# Changing a minibinder for bacterial phosphoribosylpyrophosphate synthetase

The target is a bacterial phosphoribosylpyrophosphate synthetase, or possibly one domain of it.

Target sequence: MEKETLAQTVERLTAAGYTEDYRAEREGLRAVKAGCVHAPEDLFIEEVARFEGASDPDEQAAVFALRCVHGARGTWTVAYGPAIDPLDAEMAQRLRDRRPERQSLEPSSPT

Starting minibinder: SEAMRRQPLYDLYMLMLIGPPNEIVSLTKEQLALFSPELQEEYRKAGGKMTSKEMRELIRKALAQ

A model of the two together, with the target as the first chain:
Amino acid sequence: MEKETLAQTVERLTAAGYTEDYRAEREGLRAVKAGCVHAPEDLFIEEVARFEGASDPDEQAAVFALRCVHGARGTWTVAYGPAIDPLDAEMAQRLRDRRPERQSLEPSSPT
Amino acid sequence: SEAMRRQPLYDLYMLMLIGPPNEIVSLTKEQLALFSPELQEEYRKAGGKMTSKEMRELIRKALAQ
């Protein structure tokens, strides 16, 4: 019924092991705590949480739960909407998506 | 212009990325107009709907043009 807030989502993901903080830069996504930059192609999306502002589209945000090919996990928070930052949009396009698809797309094995 | 097309394509891509990858989505007339005739035909041949993951690939093709 009650939806998680952005802060609650980040807290839950941090408790689940997504402890890195990612930020977009021209060269890729910086792992702020580790101090290195990853090519977005080396990062996999495991969860996305969407947050809408009350009636202001400039308050729309998404939190991405990301896993690096080397195993590190972190969150990336992006403001989105019609005025999305082109850098954020370009980084998002290069991320890999490993989220599960619905099982209704599986072959019809049982019958 | 291409610059005017890229910003709404970025927005559309993000909307498709935020939702589940297997969600079936369709384009409005205004959204479809962002795509080249070749890509509009690809969308129509898919039946005027596709998964959000498939839509992201269509948008990537548009952004690469």

Every structure and every shift in binding described here comes from computation, not from measurement.

## 1. P20K and K53M

The binder's Pro20 sits in a loop with no lasting target contact, while Lys53, in helix 4, forms a salt bridge with the target's Glu101. With P20K and K53M in place, predicted binding falls.

Lys20 finds no partner, and Met53 rests against the target's Pro100. The binder's loop also loses contacts with Arg99 and Glu101. Giving up both a charge pair and a rigid proline may loosen this region, so the starting sequence remains the working design.

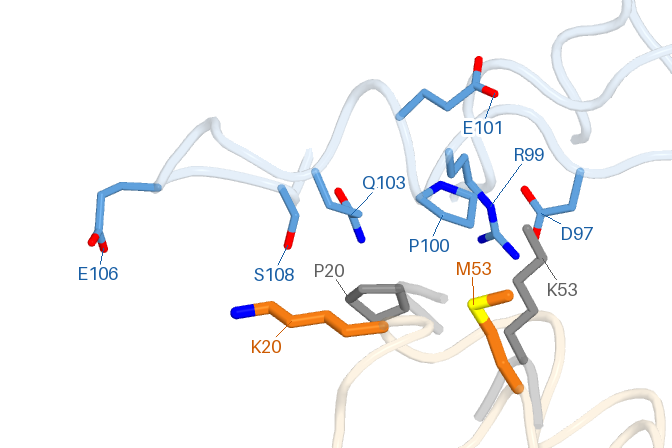
K53M and P20K near the target's Pro100 and Glu101, with old side chains gray, new ones orange and target residues blue. Here and below, any dashes link polar atoms that lie close in one sampled model; the discussion ignores those that don't recur across predictions.

## 2. Y10F and M14A

In the binder's helix 1, Tyr10 lies against the target's Pro86 and Ala89, and Met14 nestles among Phe64, Tyr80, Ile84 and Ala92. When it comes to Y10F with M14A, modelled binding gets much worse.

No reliable bound structure emerges. Alanine probably leaves a hollow in the hydrophobic patch, though losing the tyrosine hydroxyl could also matter.

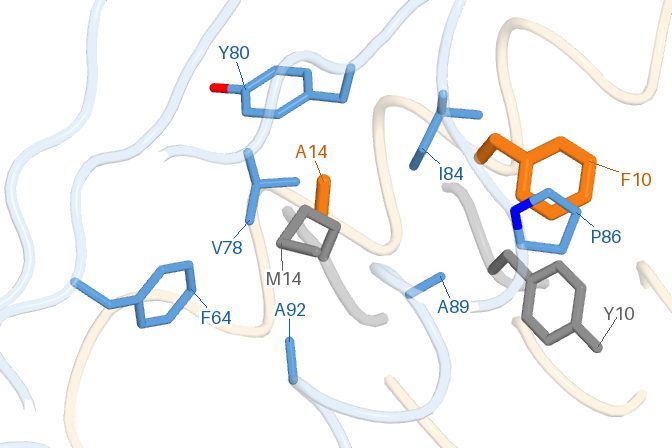
M14A and Y10F beside the target's Phe64, Tyr80, Ile84 and Pro86.

## 3. L15Q and G19K

The binder's Leu15, in helix 1, touches the target's Tyr80, and Gly19, in the following loop, hydrogen-bonds to Arg99 through its backbone. Swapped into the working design, L15Q and G19K boost predicted binding.

Lys19 keeps that backbone bond, Gln15 has no consistent partner, and the binder's Tyr13 loses a hydrogen bond to the target's Gln93. These contacts don't explain the gain. Both changes are carried forward.

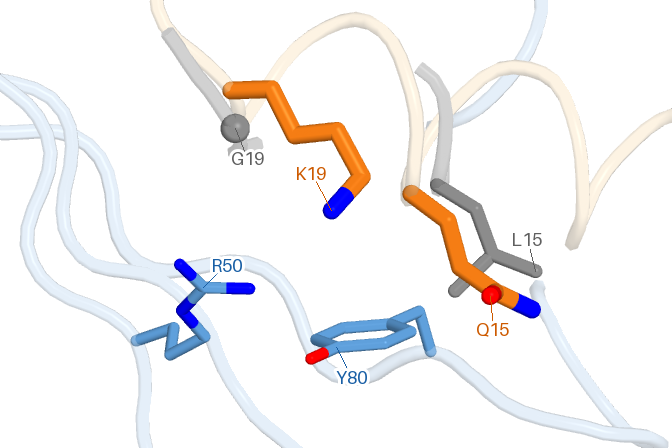
G19K and L15Q with the target's Arg50 and Tyr80.

## 4. L17F, P21Y and R56L

The binder's Leu17, in helix 1, fits against the target's Ile45, Phe64 and Ala92, and its backbone bonds to Arg99. Pro21 in the loop touches Asp97 and Arg99, while Arg56 in helix 4 pairs with Asp97 despite the nearby positive Arg99. Under L17F, P21Y and R56L, computed affinity goes down sharply.

The complex cannot be modelled with confidence. Crowding by the aromatic rings and removal of the salt bridge are both plausible causes.

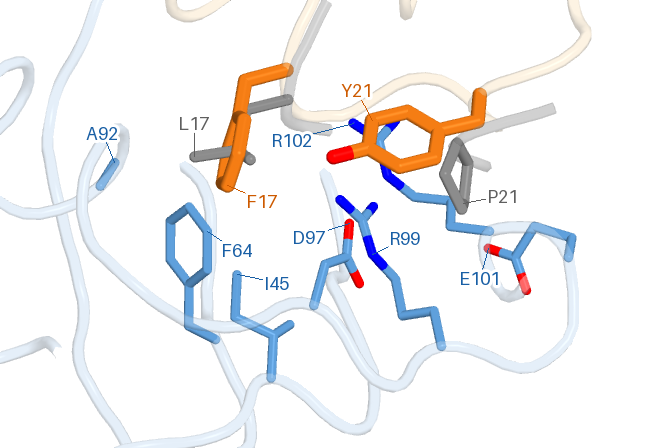
L17F and P21Y near the target's Ile45, Phe64, Asp97 and Arg99.

## 5. I18K and R60L

The binder's Ile18, in helix 1, covers the target's Val48, Arg50, Ala62 and Tyr80, with a backbone bond to Arg99. Arg60, in helix 4, hydrogen-bonds to the backbone of the target's Gln93. Versus the working design, the I18K and R60L variant is predicted to be a far weaker binder.

Its placement is uncertain. Lysine would bring positive charge into a largely nonpolar site beside an arginine, and a leucine side chain cannot donate a hydrogen bond.

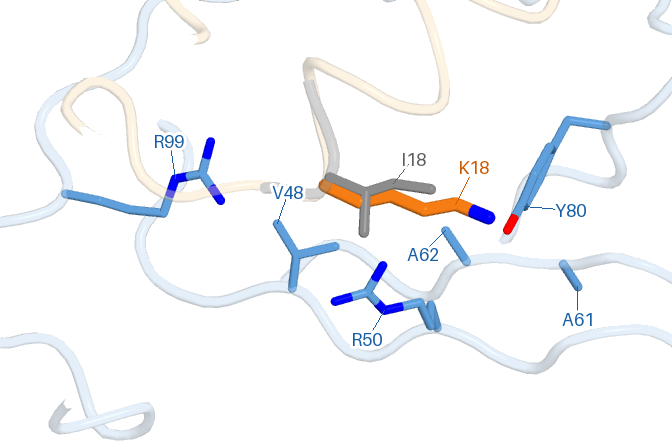
I18K, overlaid on the earlier design's pose, among the target's Val48, Arg50, Ala62 and Tyr80.

## 6. P8M, D11Q and M14L

Along the binder's helix 1, Pro8 has no regular target contact, Asp11 touches the target's Gly81, and Met14 meets Phe64, Tyr80 and Ile84. With P8M, D11Q and M14L in place, predicted binding rises.

Leu14 keeps those hydrophobic partners and adds Val78, Gln11 leans on Ile84, and Met8 stays free. The binder's Gln7 moves its hydrogen bonding from the target's Pro82 and Ile84 backbone to that of Pro86, while Tyr10 trades Pro86 for Glu90. Leucine may fit the patch better, and removing a proline may steady the helix, but neither effect is isolated. All three changes join the working design.

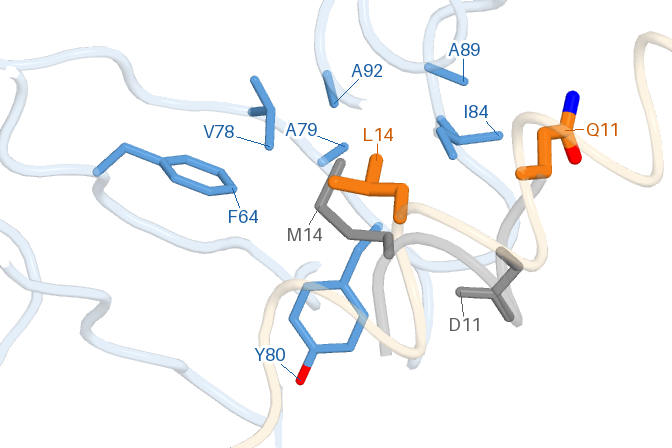
M14L and D11Q beside the target's Phe64, Val78, Tyr80 and Ile84.

## 7. Y10W and K53R

The binder's Tyr10 now lies along the target's Ala89, Glu90 and Gln93, and Lys53 still pairs with Glu101. When it comes to Y10W with K53R, predicted binding gets far worse.

There is no dependable structure to inspect. Arginine preserves the charge, so tryptophan's bulk is a natural suspect, although arginine's different shape might contribute.

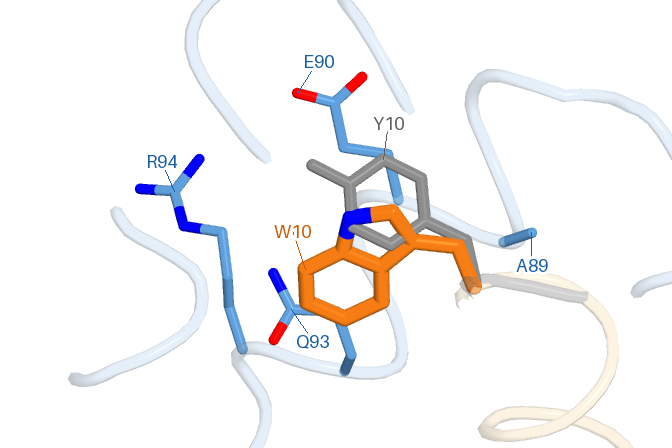
Y10W, overlaid on the earlier design's pose, by the target's Ala89, Glu90 and Gln93.

## 8. P20E, N22G and E23V

Around the binder's loop, Pro20 grazes the target's Arg99 and Glu23 grazes Arg50. Asn22 rests on Glu101 and hydrogen-bonds to its backbone. Swapped in together, P20E, N22G and E23V severely impair modelled binding.

Glu20 and Gly22 only skim the target, and Val23 drifts away. The binder's Gln7 loses its bond to Pro86, and Ile18 loses touch with Phe64. Removing proline while adding glycine may make the loop too flexible.

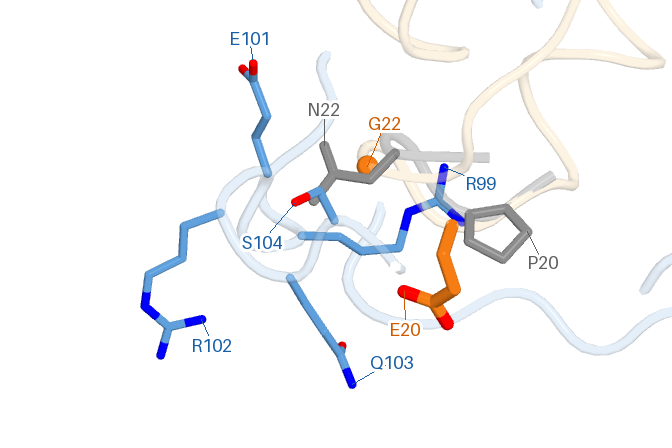
N22G and P20E near the target's Arg99, Glu101 and Gln103.

## 9. L17K and N22W

The binder's Leu17 occupies the site formed by the target's Ile45, Phe64 and Ala92, while Asn22 holds Glu101. Under L17K and N22W, expected affinity goes down steeply.

No convincing bound arrangement appears. Burying lysine's charge among nonpolar groups is probably costly, and tryptophan may be an awkward fit in the loop.

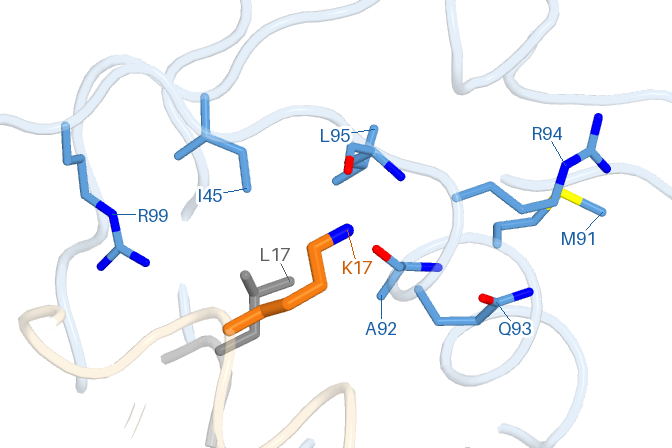
L17K, overlaid on the earlier design's pose, near the target's Ile45, Ala92 and Arg99.

## 10. Y13R and R60A

The binder's Tyr13, in helix 1, lies over the target's Ala92 and Gln93, and Arg60 bonds to the Gln93 backbone. Versus the working design, the Y13R and R60A variant is predicted to bind far more weakly.

Arg13 touches Gln93 and bonds to it through its own backbone, but leaves Ala92. Ala60 reaches nothing, and the binder's Tyr10 slips from Gln93 toward Pro86. Both the aromatic cover and the long hydrogen-bond donor seem useful here.

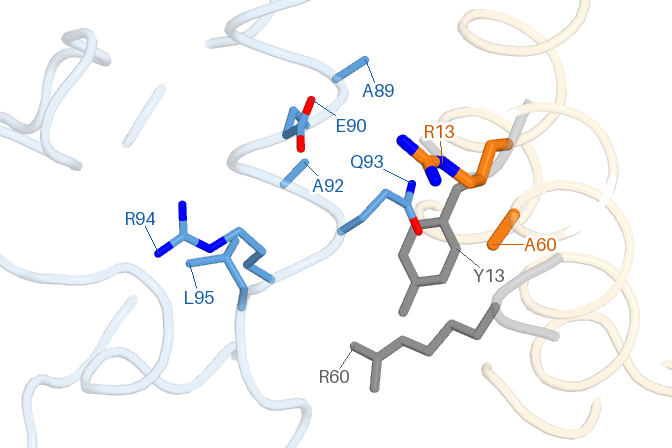
Y13R and R60A around the target's Ala92, Gln93 and Leu95.

## 11. Q11F and L14F

The binder's Gln11 touches the target's Ile84, and Leu14 sits among Phe64, Val78, Tyr80 and Ile84. With Q11F and L14F in place, computed binding falls a long way.

Phe14 keeps leucine's partners and adds Ala92, while Phe11 moves to Gly81 and Pro82. The binder's Gln7 swaps Pro86 for its earlier partners, and Tyr10 loses Glu90. The larger rings may nudge helix 1 out of place, so extra contact need not mean a better fit.

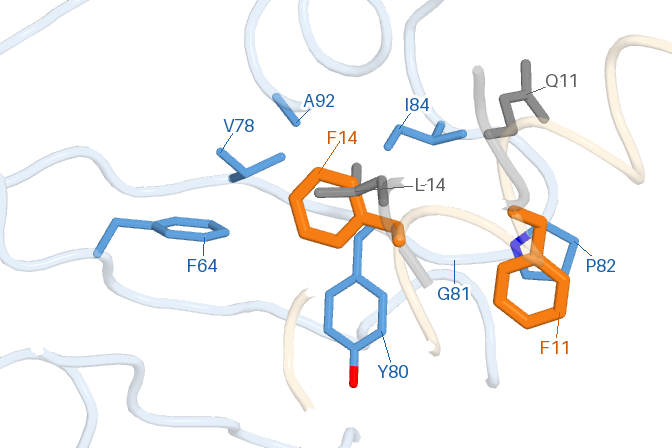
L14F and Q11F beside the target's Phe64, Tyr80, Pro82 and Ile84.

## 12. Y13F and L17F

The binder's Tyr13 covers the target's Ala92 and Gln93, and one turn along, Leu17 meets Ile45, Phe64 and Ala92. When it comes to Y13F with L17F, predicted binding gets much worse.

The model settles on no trustworthy complex. The same happens in variant 4, which shares L17F, suggesting that the site is too tight for a ring. The missing hydroxyl at position 13 remains a possible factor.

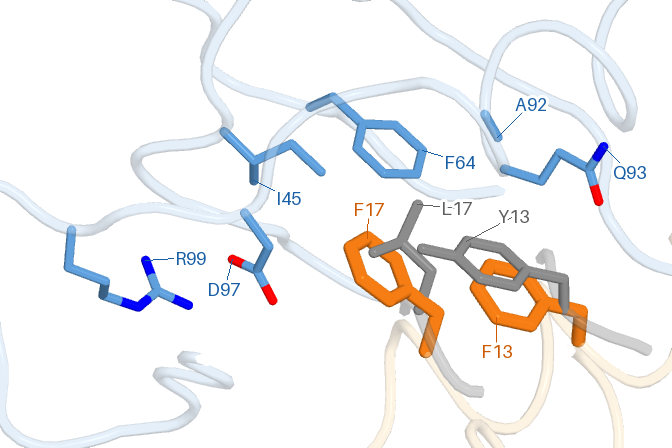
L17F and Y13F near the target's Ile45, Phe64, Ala92 and Gln93.

## 13. Q11M, Y13L and N22D

The binder's Gln11 rests on the target's Ile84, Tyr13 on Ala92 and Gln93, and Asn22 on Glu101. Swapped into the working design, Q11M, Y13L and N22D greatly impair predicted binding.

Met11 adds Pro82, but Leu13 gives up Ala92, and Asp22 stays beside Glu101 without the hydrogen bond. The binder's Ile18 gains a backbone bond to Arg99 but loses Phe64. Thinner coverage at position 13 and repulsion between the acids could both contribute.

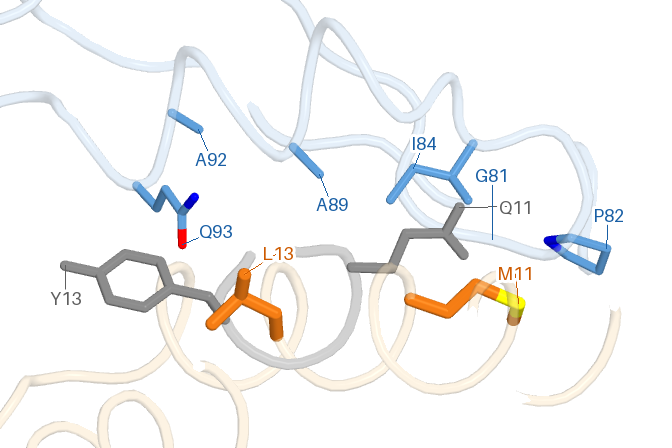
Q11M and Y13L by the target's Pro82, Ile84, Ala92 and Gln93.

## 14. Y10T and N22F

The binder's Tyr10 spans the target's Ala89, Glu90 and Gln93, and Asn22 bonds to the Glu101 backbone. Under Y10T and N22F, modelled affinity goes down.

Thr10 reaches only Ala89, and the binder's Gln7 loses its bond to Pro86. Phe22 spreads over Glu101, Arg102 and Gln103, but a ring on these polar residues probably cannot make up for the shorter side chain at position 10.

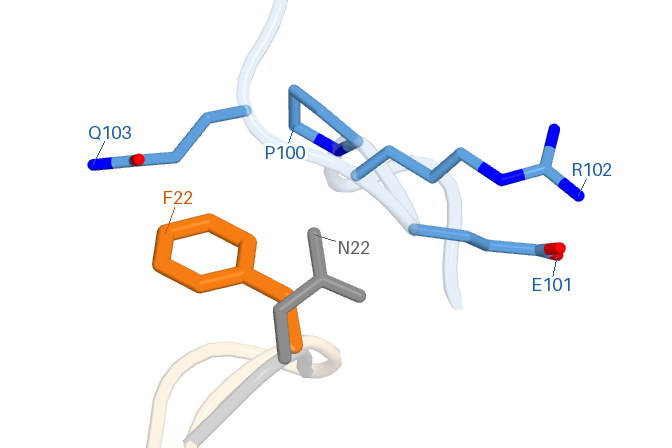
N22F alongside the target's Glu101, Arg102 and Gln103.

## 15. Y13M, L14K and R60E

The binder's Tyr13 and Arg60 both engage the target's Gln93, while Leu14 fills the patch around Phe64 and Val78. Versus the working design, the Y13M, L14K and R60E variant is expected to be a much weaker binder.

Its position on the target is unresolved. Lysine would put charge into a hydrophobic site, glutamate cannot replace arginine as a donor, and methionine lacks tyrosine's flat face.

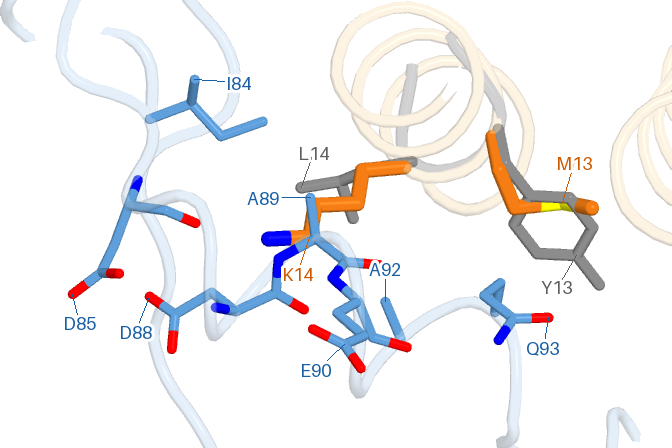
L14K and Y13M, overlaid on the earlier design's pose, near the target's Ile84, Ala89, Ala92 and Gln93.

## 16. L14I, E23M and L63R

The binder's Leu14 contacts the target's Phe64, Val78, Tyr80 and Ile84. Glu23 brushes Arg50, and Leu63, in helix 4, brushes Gln93. With L14I, E23M and L63R in place, predicted binding falls sharply.

Ile14 shifts from Phe64 and Val78 toward Ala89 and Ala92, and the binder's Gln7 and Tyr10 lose Pro86 and Glu90 respectively. Met23 has no partner, while Arg63 gains a hydrogen bond to Gln93. Isoleucine branches closer to the backbone than leucine, which may keep it from reaching as far into the patch.

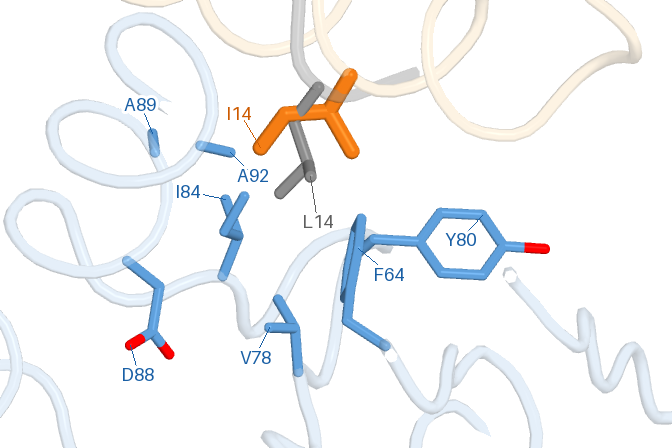
L14I among the target's Phe64, Val78, Ile84 and Ala92.

## 17. M16I and N22Q

The binder's Met16, in helix 1, makes no sustained target contact, and Asn22 hydrogen-bonds to the backbone of the target's Glu101. When it comes to M16I with N22Q, predicted binding gets better.

Ile16 also stays off the target, and Gln22 only grazes Pro100, Glu101 and Arg102, so asparagine's bond appears dispensable. Elsewhere, the binder's Gln15 gains a hydrogen bond to the target's Tyr80 backbone. A subtle resettling of helix 1 may be responsible. Both changes are kept.

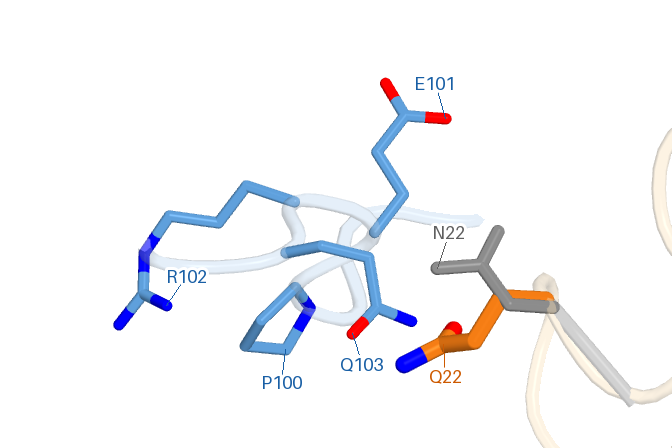
N22Q next to the target's Pro100, Glu101 and Arg102.

## The resulting design

Variant 17 is the best design overall, carrying P8M, D11Q, M14L, L15Q, M16I, G19K and N22Q. It has a confidently modelled interface and is predicted to bind far better than the start.

Final sequence: SEAMRRQMLYQLYLQILIKPPQEIVSLTKEQLALFSPELQEEYRKAGGKMTSKEMRELIRKALAQ

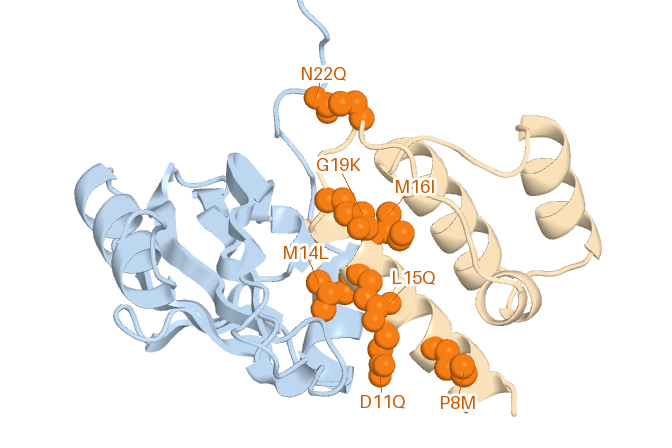
The whole final complex, with the target pale blue, the binder pale orange and side chains that differ from the start as orange spheres.

## What this target wants

The predictions favor a hydrophobic ridge on the binder's helix 1: Leu14 against the target's Phe64, Val78 and Ile84, Leu17 against Ile45, Phe64 and Ala92, and Ile18 against Val48, Ala62 and Tyr80. Beside it, they favor tyrosines at binder positions 10 and 13, lying over the target's helix from Ala89 to Gln93.

Around that core, the preferred binder residues are mostly polar: glutamines at 7, 11, 15 and 22, with backbone bonds from 17 and 19 to the target's Arg99. From helix 4, Lys53 and Arg56 pair with the target's Glu101 and Asp97, and Arg60 bonds to the backbone of Gln93 and Leu95.

Because changes always come in groups, lessons about single positions remain inferences. Still, the predictions argue against charge at binder positions 14, 17 or 18, rings at 14 or 17, and alanine or isoleucine at 14. They also discourage replacing either tyrosine, Pro20 or the positive residues at 53, 56 and 60.